The target was a bacterial pathogenicity island protein.

Target sequence: MQKNVIDRKAYQQSKVSEYELLTKYNPKYINSKIKTAQTHIAEMYHMNTSITTCDDILGVVSISYPVDKLVIWITDTKNNLQRFKDDSTINLDNLKQVLTTYTQDEQQQVVRYMQSHGRIKPHELIERLQVDLYNINHNKPLTQADKPQYAMVV

Starting binder: QSEAEEIRDAGLSPKHRHMAFVLYMNFGPRAPEILAQDPDLSPETRRRMRRLMRVYAREMLGPDADLDIYDDN

Backbone model:
């Protein structure tokens, strides 16, 4: 899955990258990222409350975290999380739209690919998905747009 | 709460823990590269922040993910 870093922008060739596919278009990754951010936000509310008790012996020493700075960090994190949720909705809607042109068996193969973090990879199908997601983002026809099928989206 | 929570808390100020979180969430696999270029961080602080990013990546990419970019190699 991972290999030595190559600037992927230099290799964009009319398809979304596999990294984008497994992150921006993967509900499992998206949900995990949201959960991690929510946990971090919850932990931030607790950072402020234990600081002043450490100074009982020496008098007033150290507030490690000014409250106003912590509020700014919490607010920024919440705003960034909301933006990520909004972007993820757009990306998953595009995935759903593409998958309506895939058979149910093909949709199941995509689901297994996503849930395995790319380890179970039907190479030709995933290549088609990478191209189709690029095309929908650039208002181009899907590879099998003349045969739409209604799809169940995971 | 497990090994992941202990790693997140070990040796990092709340500022640096938040910075590591922000860098990872915004930049994913590019975060270690950006971290390495920050002139204000000690090498030990960078190492601890990279280990925390590894924890986030494992949680998000699953237990069998290749996380070599978050190691000190």
């Amino acid at each position: 899955m991972q290999k030595n870093v190559i600037d992927r922008k230099a290799y964009q060739q009319s398809k979304v990258s596999e990294y984008e596919l497994l992150t921006k278009y993967n509900p499992k990754y998206i949900n995990s990222k949201i959960k991690t951010a929510q946990t971090h936000i919850a932990e931030m509310y607790h950072m402020n409350t234990s600081i002043t008790t450490c100074d009982d012996i020496l008098g007033v020493v150290s507030i490690s975290y000014p409250v106003d700075k912590l509020v700014i960090w919490i607010t920024d994190t919440k705003n960034n999380l909301q933006r990520f949720k909004d972007d993820s909705t757009i990306n998953l809607d595009n995935l759903k739209q593409v998958l309506t042109t895939y058979t149910q068996d093909e949709q199941q193969q995509v689901v297994r690919y996503m849930q395995s973090h790319g380890r179970i990879k039907p190479h030709e199908l995933i290549e088609r998905l990478q191209v189709d997601l690029y095309n929908i983002n650039h208002n181009k026809p899907l590879t099998q747009a003349d045969k739409p099928q209604y799809a169940m989206v995971v | 709460q497990s090994e992941a929570e202990e790693i997140r808390d070990a040796g990092l100020s709340p500022k640096h823990r938040h910075m590591a979180f922000v860098l990872y969430m915004n930049f994913g696999p590019r975060a270690p590269e950006i971290l390495a270029q920050d002139p204000d961080l000690s090498p030990e602080t960078r190492r601890r922040m990279r280990r925390l990013m590894r924890v986030y990546a494992r949680e998000m990419l699953g237990p069998d993910a290749d996380l070599d970019i978050y190691d000190d190699n």

All structures and outcomes here were computed, and none was measured in an experiment.

Mutant 1 changed lysine 15 to glutamate and histidine 18 to serine in the binder's second helix. Both original residues lay against the target's Trp73, and His18 also touched its Met44 and hydrogen-bonded to its His40. The mutant scored far below the starting design, which remained the incumbent. No reliable complex was predicted, possibly because serine was too short to fill the histidine's place, although the charge reversal could also have contributed.

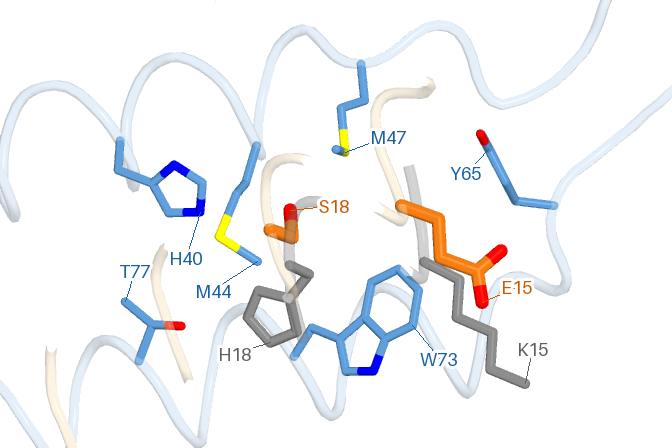
Lysine 15 to glutamate and histidine 18 to serine, with old side chains gray, new ones orange, and target residues including His40, Met44 and Trp73 blue. Throughout, dashed lines are the polar contacts of just the one model drawn; only those that persist from model to model count as bonds in the text.

Mutant 2 changed only histidine 18 to leucine, at the site facing the target's His40, Met44 and Trp73. It came out far behind the incumbent and could not be placed with confidence. Leucine kept hydrophobic bulk but had no side-chain hydrogen-bonding group, suggesting that histidine's polarity or flat ring mattered.

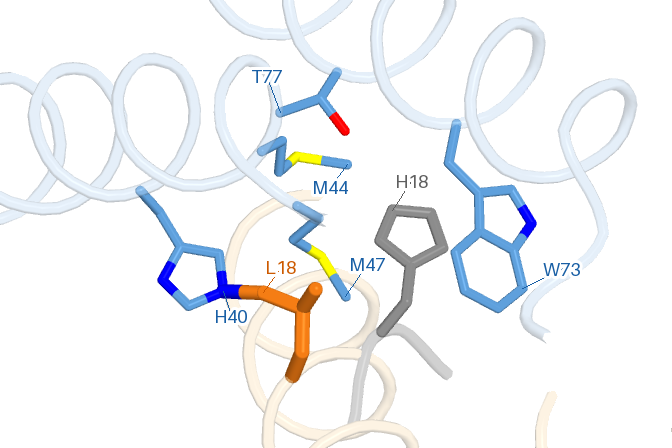
Histidine 18 to leucine, beside the target's His40, Met44 and Trp73.

Mutant 3 carried methionine 60 to valine and leucine 61 to phenylalanine in the fourth helix. Met60 had rested on the target's Tyr29, Ser32, Lys33 and Thr36, while Leu61 met its Tyr29 and made a backbone hydrogen bond to its His117. The pair scored far below the incumbent, with no dependable pose. Valine may have been too short, or phenylalanine too bulky.

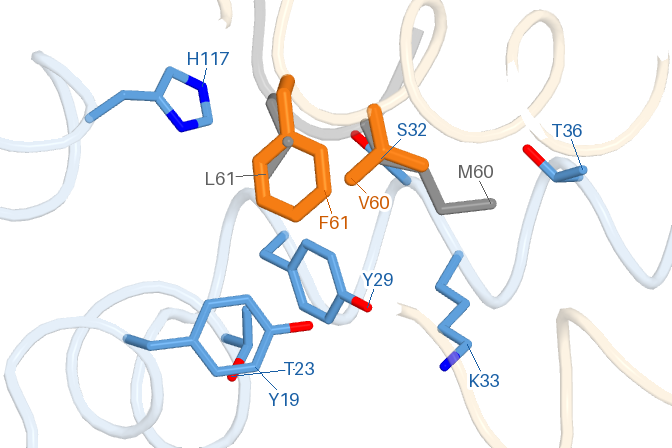
Methionine 60 to valine and leucine 61 to phenylalanine, near the target's Tyr29, Lys33 and His117.

Mutant 4 changed tyrosine 56 to histidine, replacing a fourth-helix ring that leaned on the target's Thr36. It fell far behind in the prediction. Its placement was uncertain, perhaps because the smaller, more polar ring covered the threonine less well.

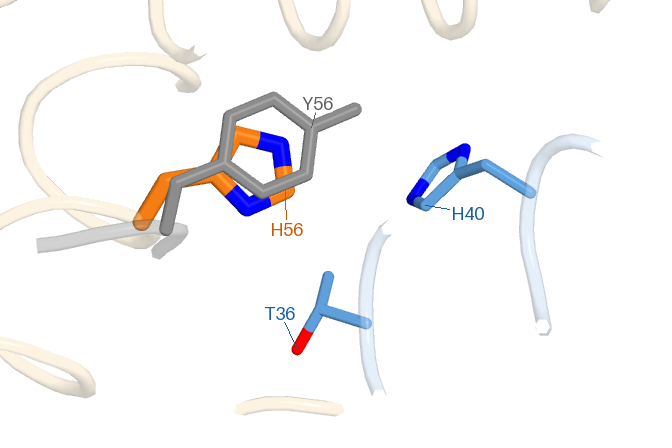
Tyrosine 56 to histidine, with the target's Thr36 and His40.

Mutant 5 combined phenylalanine 21 to leucine with glutamate 59 to isoleucine. From the second helix, Phe21 had contacted the target's Thr36, Ala37, His40 and Thr77; from the fourth, Glu59 had only grazed its Ser32. This mutant scored far below the incumbent and gave no trustworthy complex. Losing the well-packed ring seemed the likelier cause, but the mutations were not separated here.

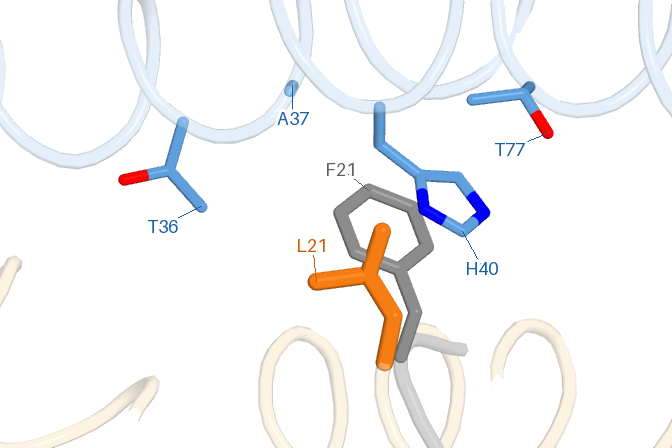
Phenylalanine 21 to leucine, overlaid on the earlier design's pose beside the target's Thr36, Ala37, His40 and Thr77.

Mutant 6 changed glycine 28 to tryptophan in a binder loop, at a position with no consistent target contact. It came out behind the incumbent, and its pose was unresolved. No lost contact explained this; the loop may have needed glycine's flexibility or lacked room for a large ring.

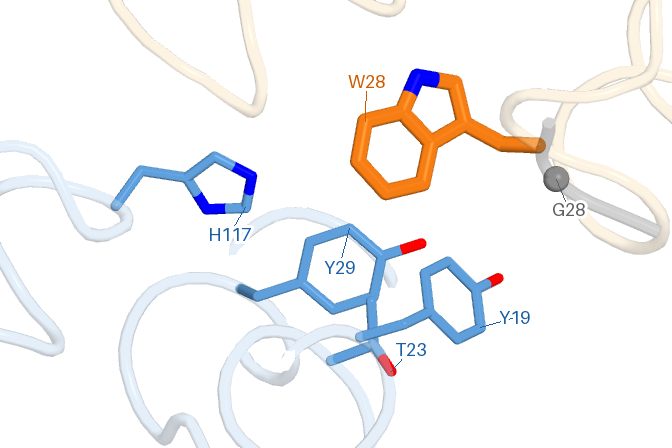
Glycine 28 to tryptophan, near the target's Tyr19, Thr23, Tyr29 and His117.

Mutant 7 paired arginine 17 to asparagine with tyrosine 56 to leucine. Arg17, in the second helix, had brushed the target's His40, Glu43 and Met47, and Tyr56 had covered its Thr36. The prediction put the pair far behind, without a reliable pose. Removing tyrosine may again have been costly, though asparagine's share was unknown.

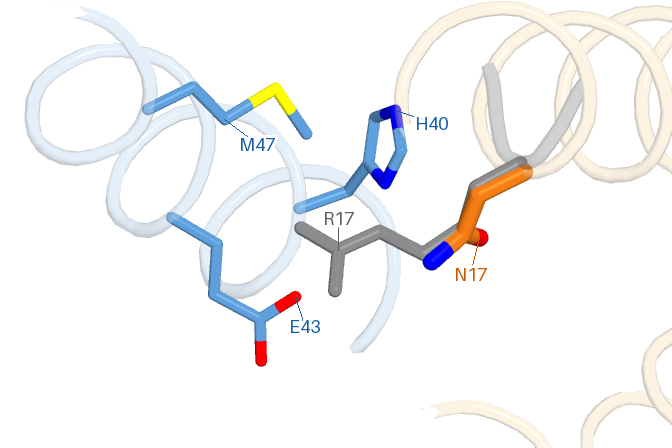
Arginine 17 to asparagine, superimposed on the earlier design's pose with the target's His40, Glu43 and Met47.

Mutant 8 changed phenylalanine 21 to leucine and tyrosine 56 to phenylalanine, altering two rings that both met the target's Thr36. It scored far below the incumbent and found no convincing placement. Position 56 lost only a hydroxyl, but the accompanying leucine obscured whether that group mattered.

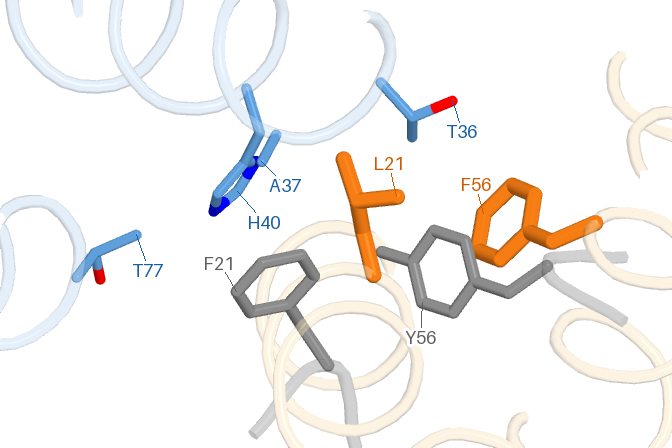
Phenylalanine 21 to leucine and tyrosine 56 to phenylalanine, with the target's Thr36, Ala37, His40 and Thr77.

Mutant 9 changed methionine 60 to isoleucine, where the binder sat against the target's Tyr29, Ser32, Lys33 and Thr36. It came out far ahead and became the incumbent. Ile60 kept the same partners, while the binder's Phe21 lost contact with the target's Thr36. The contacts alone did not explain the gain; a stiffer, branched hydrophobic side chain may have fitted this patch with less freedom to lose.

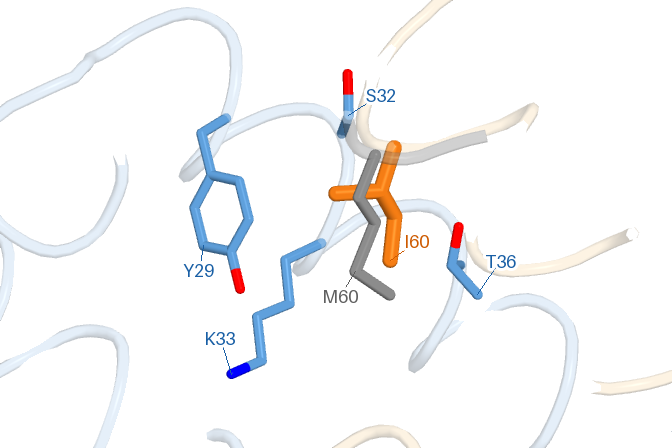
Methionine 60 to isoleucine, against the target's Tyr29, Ser32, Lys33 and Thr36.

Mutant 10 carried arginine 17 to lysine and methionine 19 to glycine in the second helix. Arg17 had skimmed the target's His40 and Met47, and Met19 had no regular partner on the target. The mutant scored above the incumbent, and both mutations were carried forward. Lys17 settled against the target's Met47, plausibly through its hydrocarbon stem, while Gly19 remained without a steady contact. Neither mutation could be credited alone.

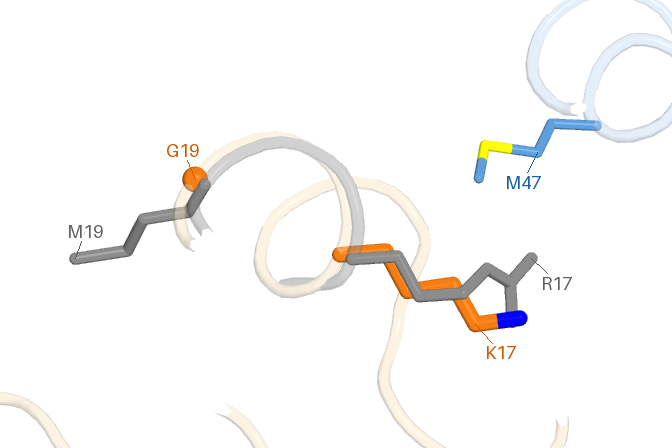
Arginine 17 to lysine and methionine 19 to glycine, with the target's Met47.

Mutant 11 changed phenylalanine 21 to glutamine and isoleucine 60 to histidine. Phe21 had lain on the target's Ala37, His40 and Thr77, and Ile60 on its Tyr29, Ser32, Lys33 and Thr36. The pair came out far behind, with no credible pose. Added polarity probably suited one or both packing sites poorly.

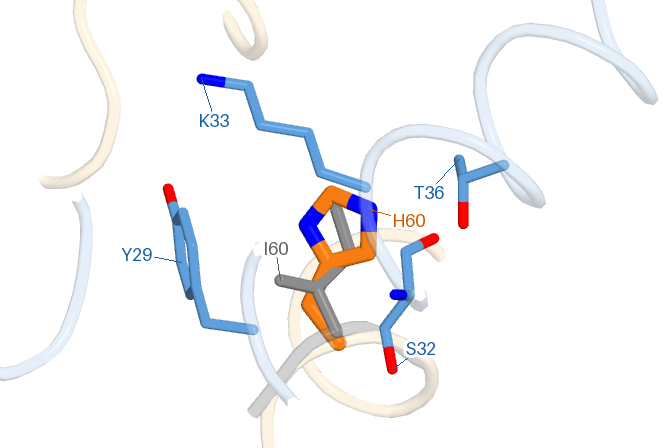
Isoleucine 60 to histidine, overlaid on the earlier design's pose by the target's Tyr29, Ser32, Lys33 and Thr36.

Mutant 12 combined lysine 17 to methionine with isoleucine 60 to methionine. Lys17 had touched the target's Met47, and Ile60 its patch from Tyr29 to Thr36. It scored far below the incumbent. Met17 only grazed the target's His40, while Met60 kept the patch and added a backbone hydrogen bond to its His117. The binder's Phe21 regained the target's Thr36, but its Glu59 lost a hydrogen bond that the incumbent made to that threonine, and its Glu5 approached the target's like-charged Glu43. These costs may have outweighed the added contacts.

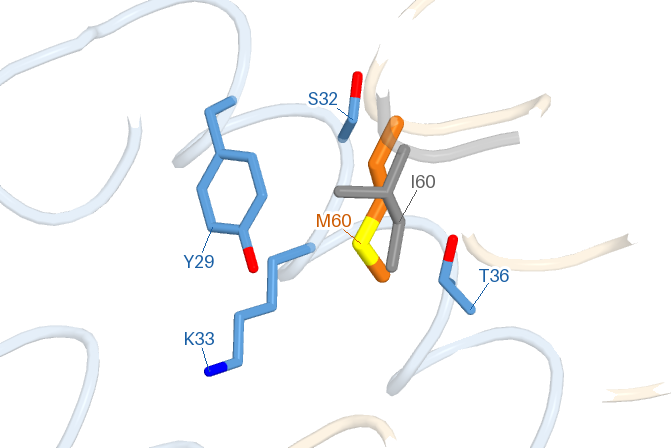
Isoleucine 60 to methionine, with the target's Tyr29, Ser32, Lys33 and Thr36.

Mutant 13 changed phenylalanine 21 to serine, opposite the target's Ala37, His40 and Thr77. It landed far behind in the prediction and had no well-defined pose. The small polar side chain probably left the ring's space unfilled.

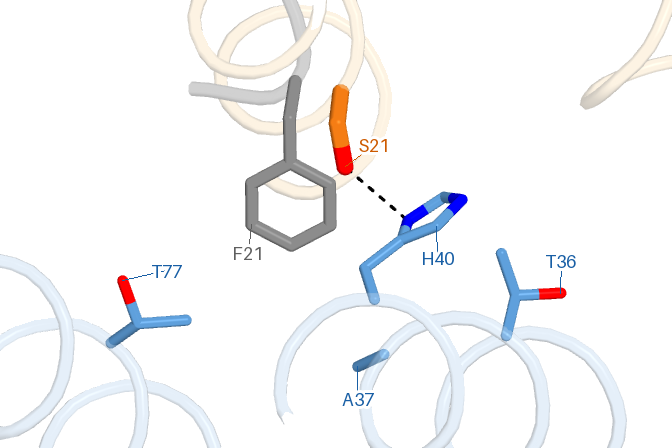
Phenylalanine 21 to serine, beside the target's Thr36, Ala37, His40 and Thr77.

Mutant 14 changed leucine 61 to isoleucine, at a position then touching only the target's Tyr29. It scored above the incumbent and replaced it. Ile61 kept that contact and also pressed against the target's His117. Moving the branch closer to the backbone apparently let the same hydrophobic volume meet both rings.

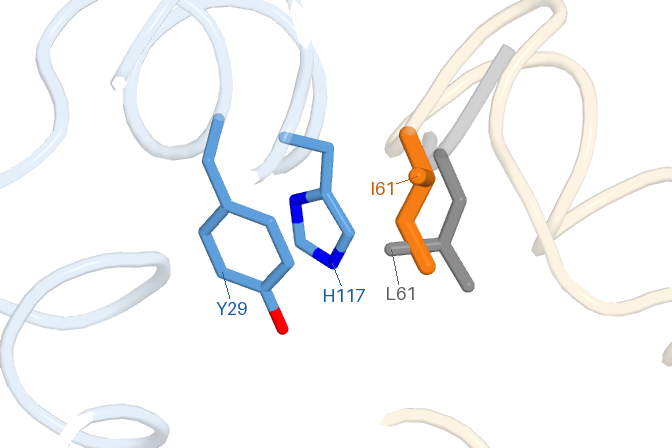
Leucine 61 to isoleucine, with the target's Tyr29 and His117.

Mutant 15 carried glutamate 59 to tyrosine and isoleucine 60 to phenylalanine. Glu59 had hydrogen-bonded to the target's Thr36, part of the patch under the binder's Ile60. The mutant came out far behind, and no reliable arrangement emerged. Adjacent rings may have crowded the target helix, and the glutamate's bond may have been missed.

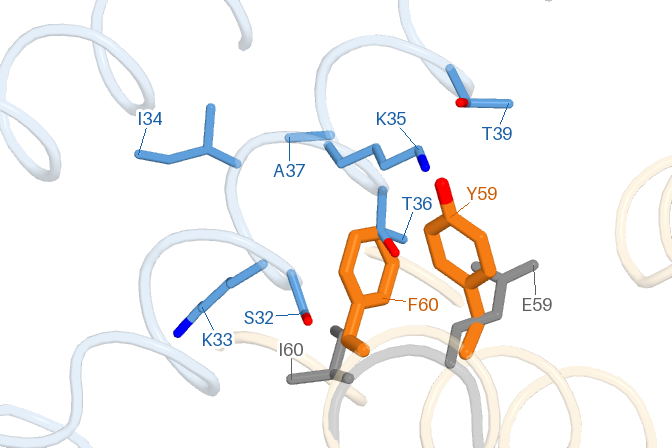
Glutamate 59 to tyrosine and isoleucine 60 to phenylalanine, superimposed on the earlier design's pose near the target's Ser32, Lys33 and Thr36.

Mutant 16 changed glycine 28 to serine and glutamate 59 to leucine. Gly28 had lightly brushed the target's Tyr19, and Glu59 had held the hydrogen bond to its Thr36. The pair scored below the incumbent. The binder shifted, with Ser28 making a backbone hydrogen bond to the target's Tyr19 and Leu59 only skimming its Ser32 and Thr36. The new bond may not have made up for the old one.

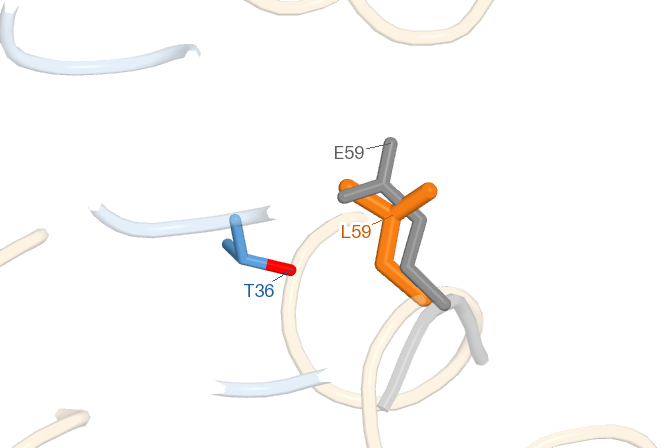
Glutamate 59 to leucine, next to the target's Thr36.

Mutant 17 changed phenylalanine 21 to leucine alone, where the ring met the target's Ala37, His40 and Thr77. It came out far behind, with its placement undetermined. Hydrophobicity by itself seemed insufficient, pointing to a need for the ring's size or flat face.

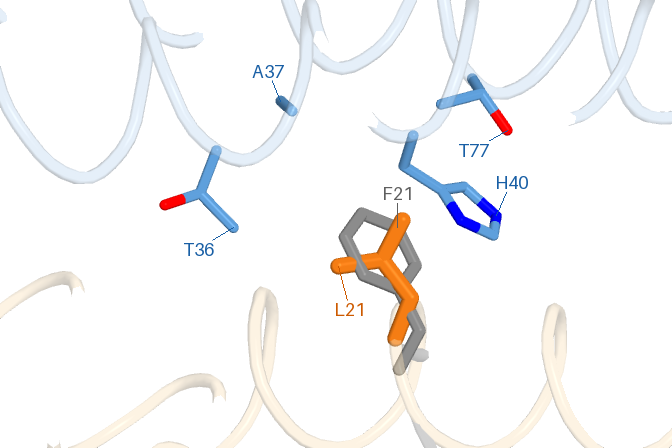
Phenylalanine 21 to leucine, with the target's Thr36, Ala37, His40 and Thr77.

The best design was mutant 14, which scored far above the start and had a confidently predicted interface. It carried arginine 17 to lysine, methionine 19 to glycine, methionine 60 to isoleucine and leucine 61 to isoleucine.

Final binder: QSEAEEIRDAGLSPKHKHGAFVLYMNFGPRAPEILAQDPDLSPETRRRMRRLMRVYAREIIGPDADLDIYDDN

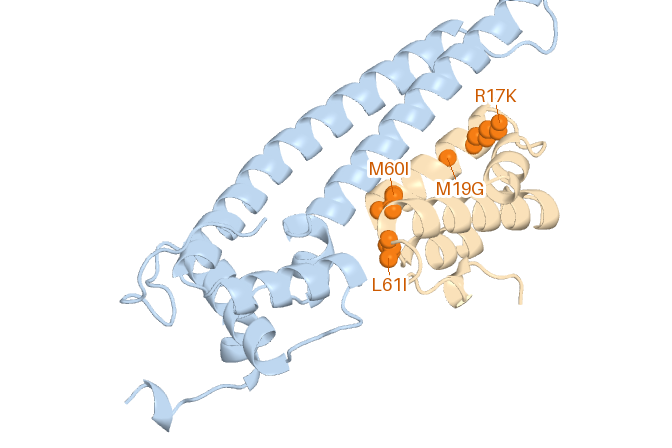
The whole final complex, with the target pale blue, the binder pale orange, and side chains that differ from the start as orange spheres.

Against this target, the predictions favored an interface carried by the binder's second and fourth helices. On the second, they preferred a hydrogen-bonding histidine at 18 and an aromatic phenylalanine at 21, both meeting the target's His40; Lys17 against its Met47 was favored as a pair with the binder's Gly19. On the fourth, they preferred branched, hydrophobic isoleucines at 60 and 61 around the target's Tyr29, with Tyr56 covering its Thr36 and Glu59 hydrogen-bonding to that threonine. The binder's Arg8 and Asp64 formed modelled salt bridges with the target's Glu43 and Arg119, respectively, but were never varied. The predictions disfavored replacing His18 or Phe21, shrinking Tyr56 and putting tryptophan at 28. Mutants that removed Glu59 or put a ring at 60 also fell behind, though each carried a second mutation.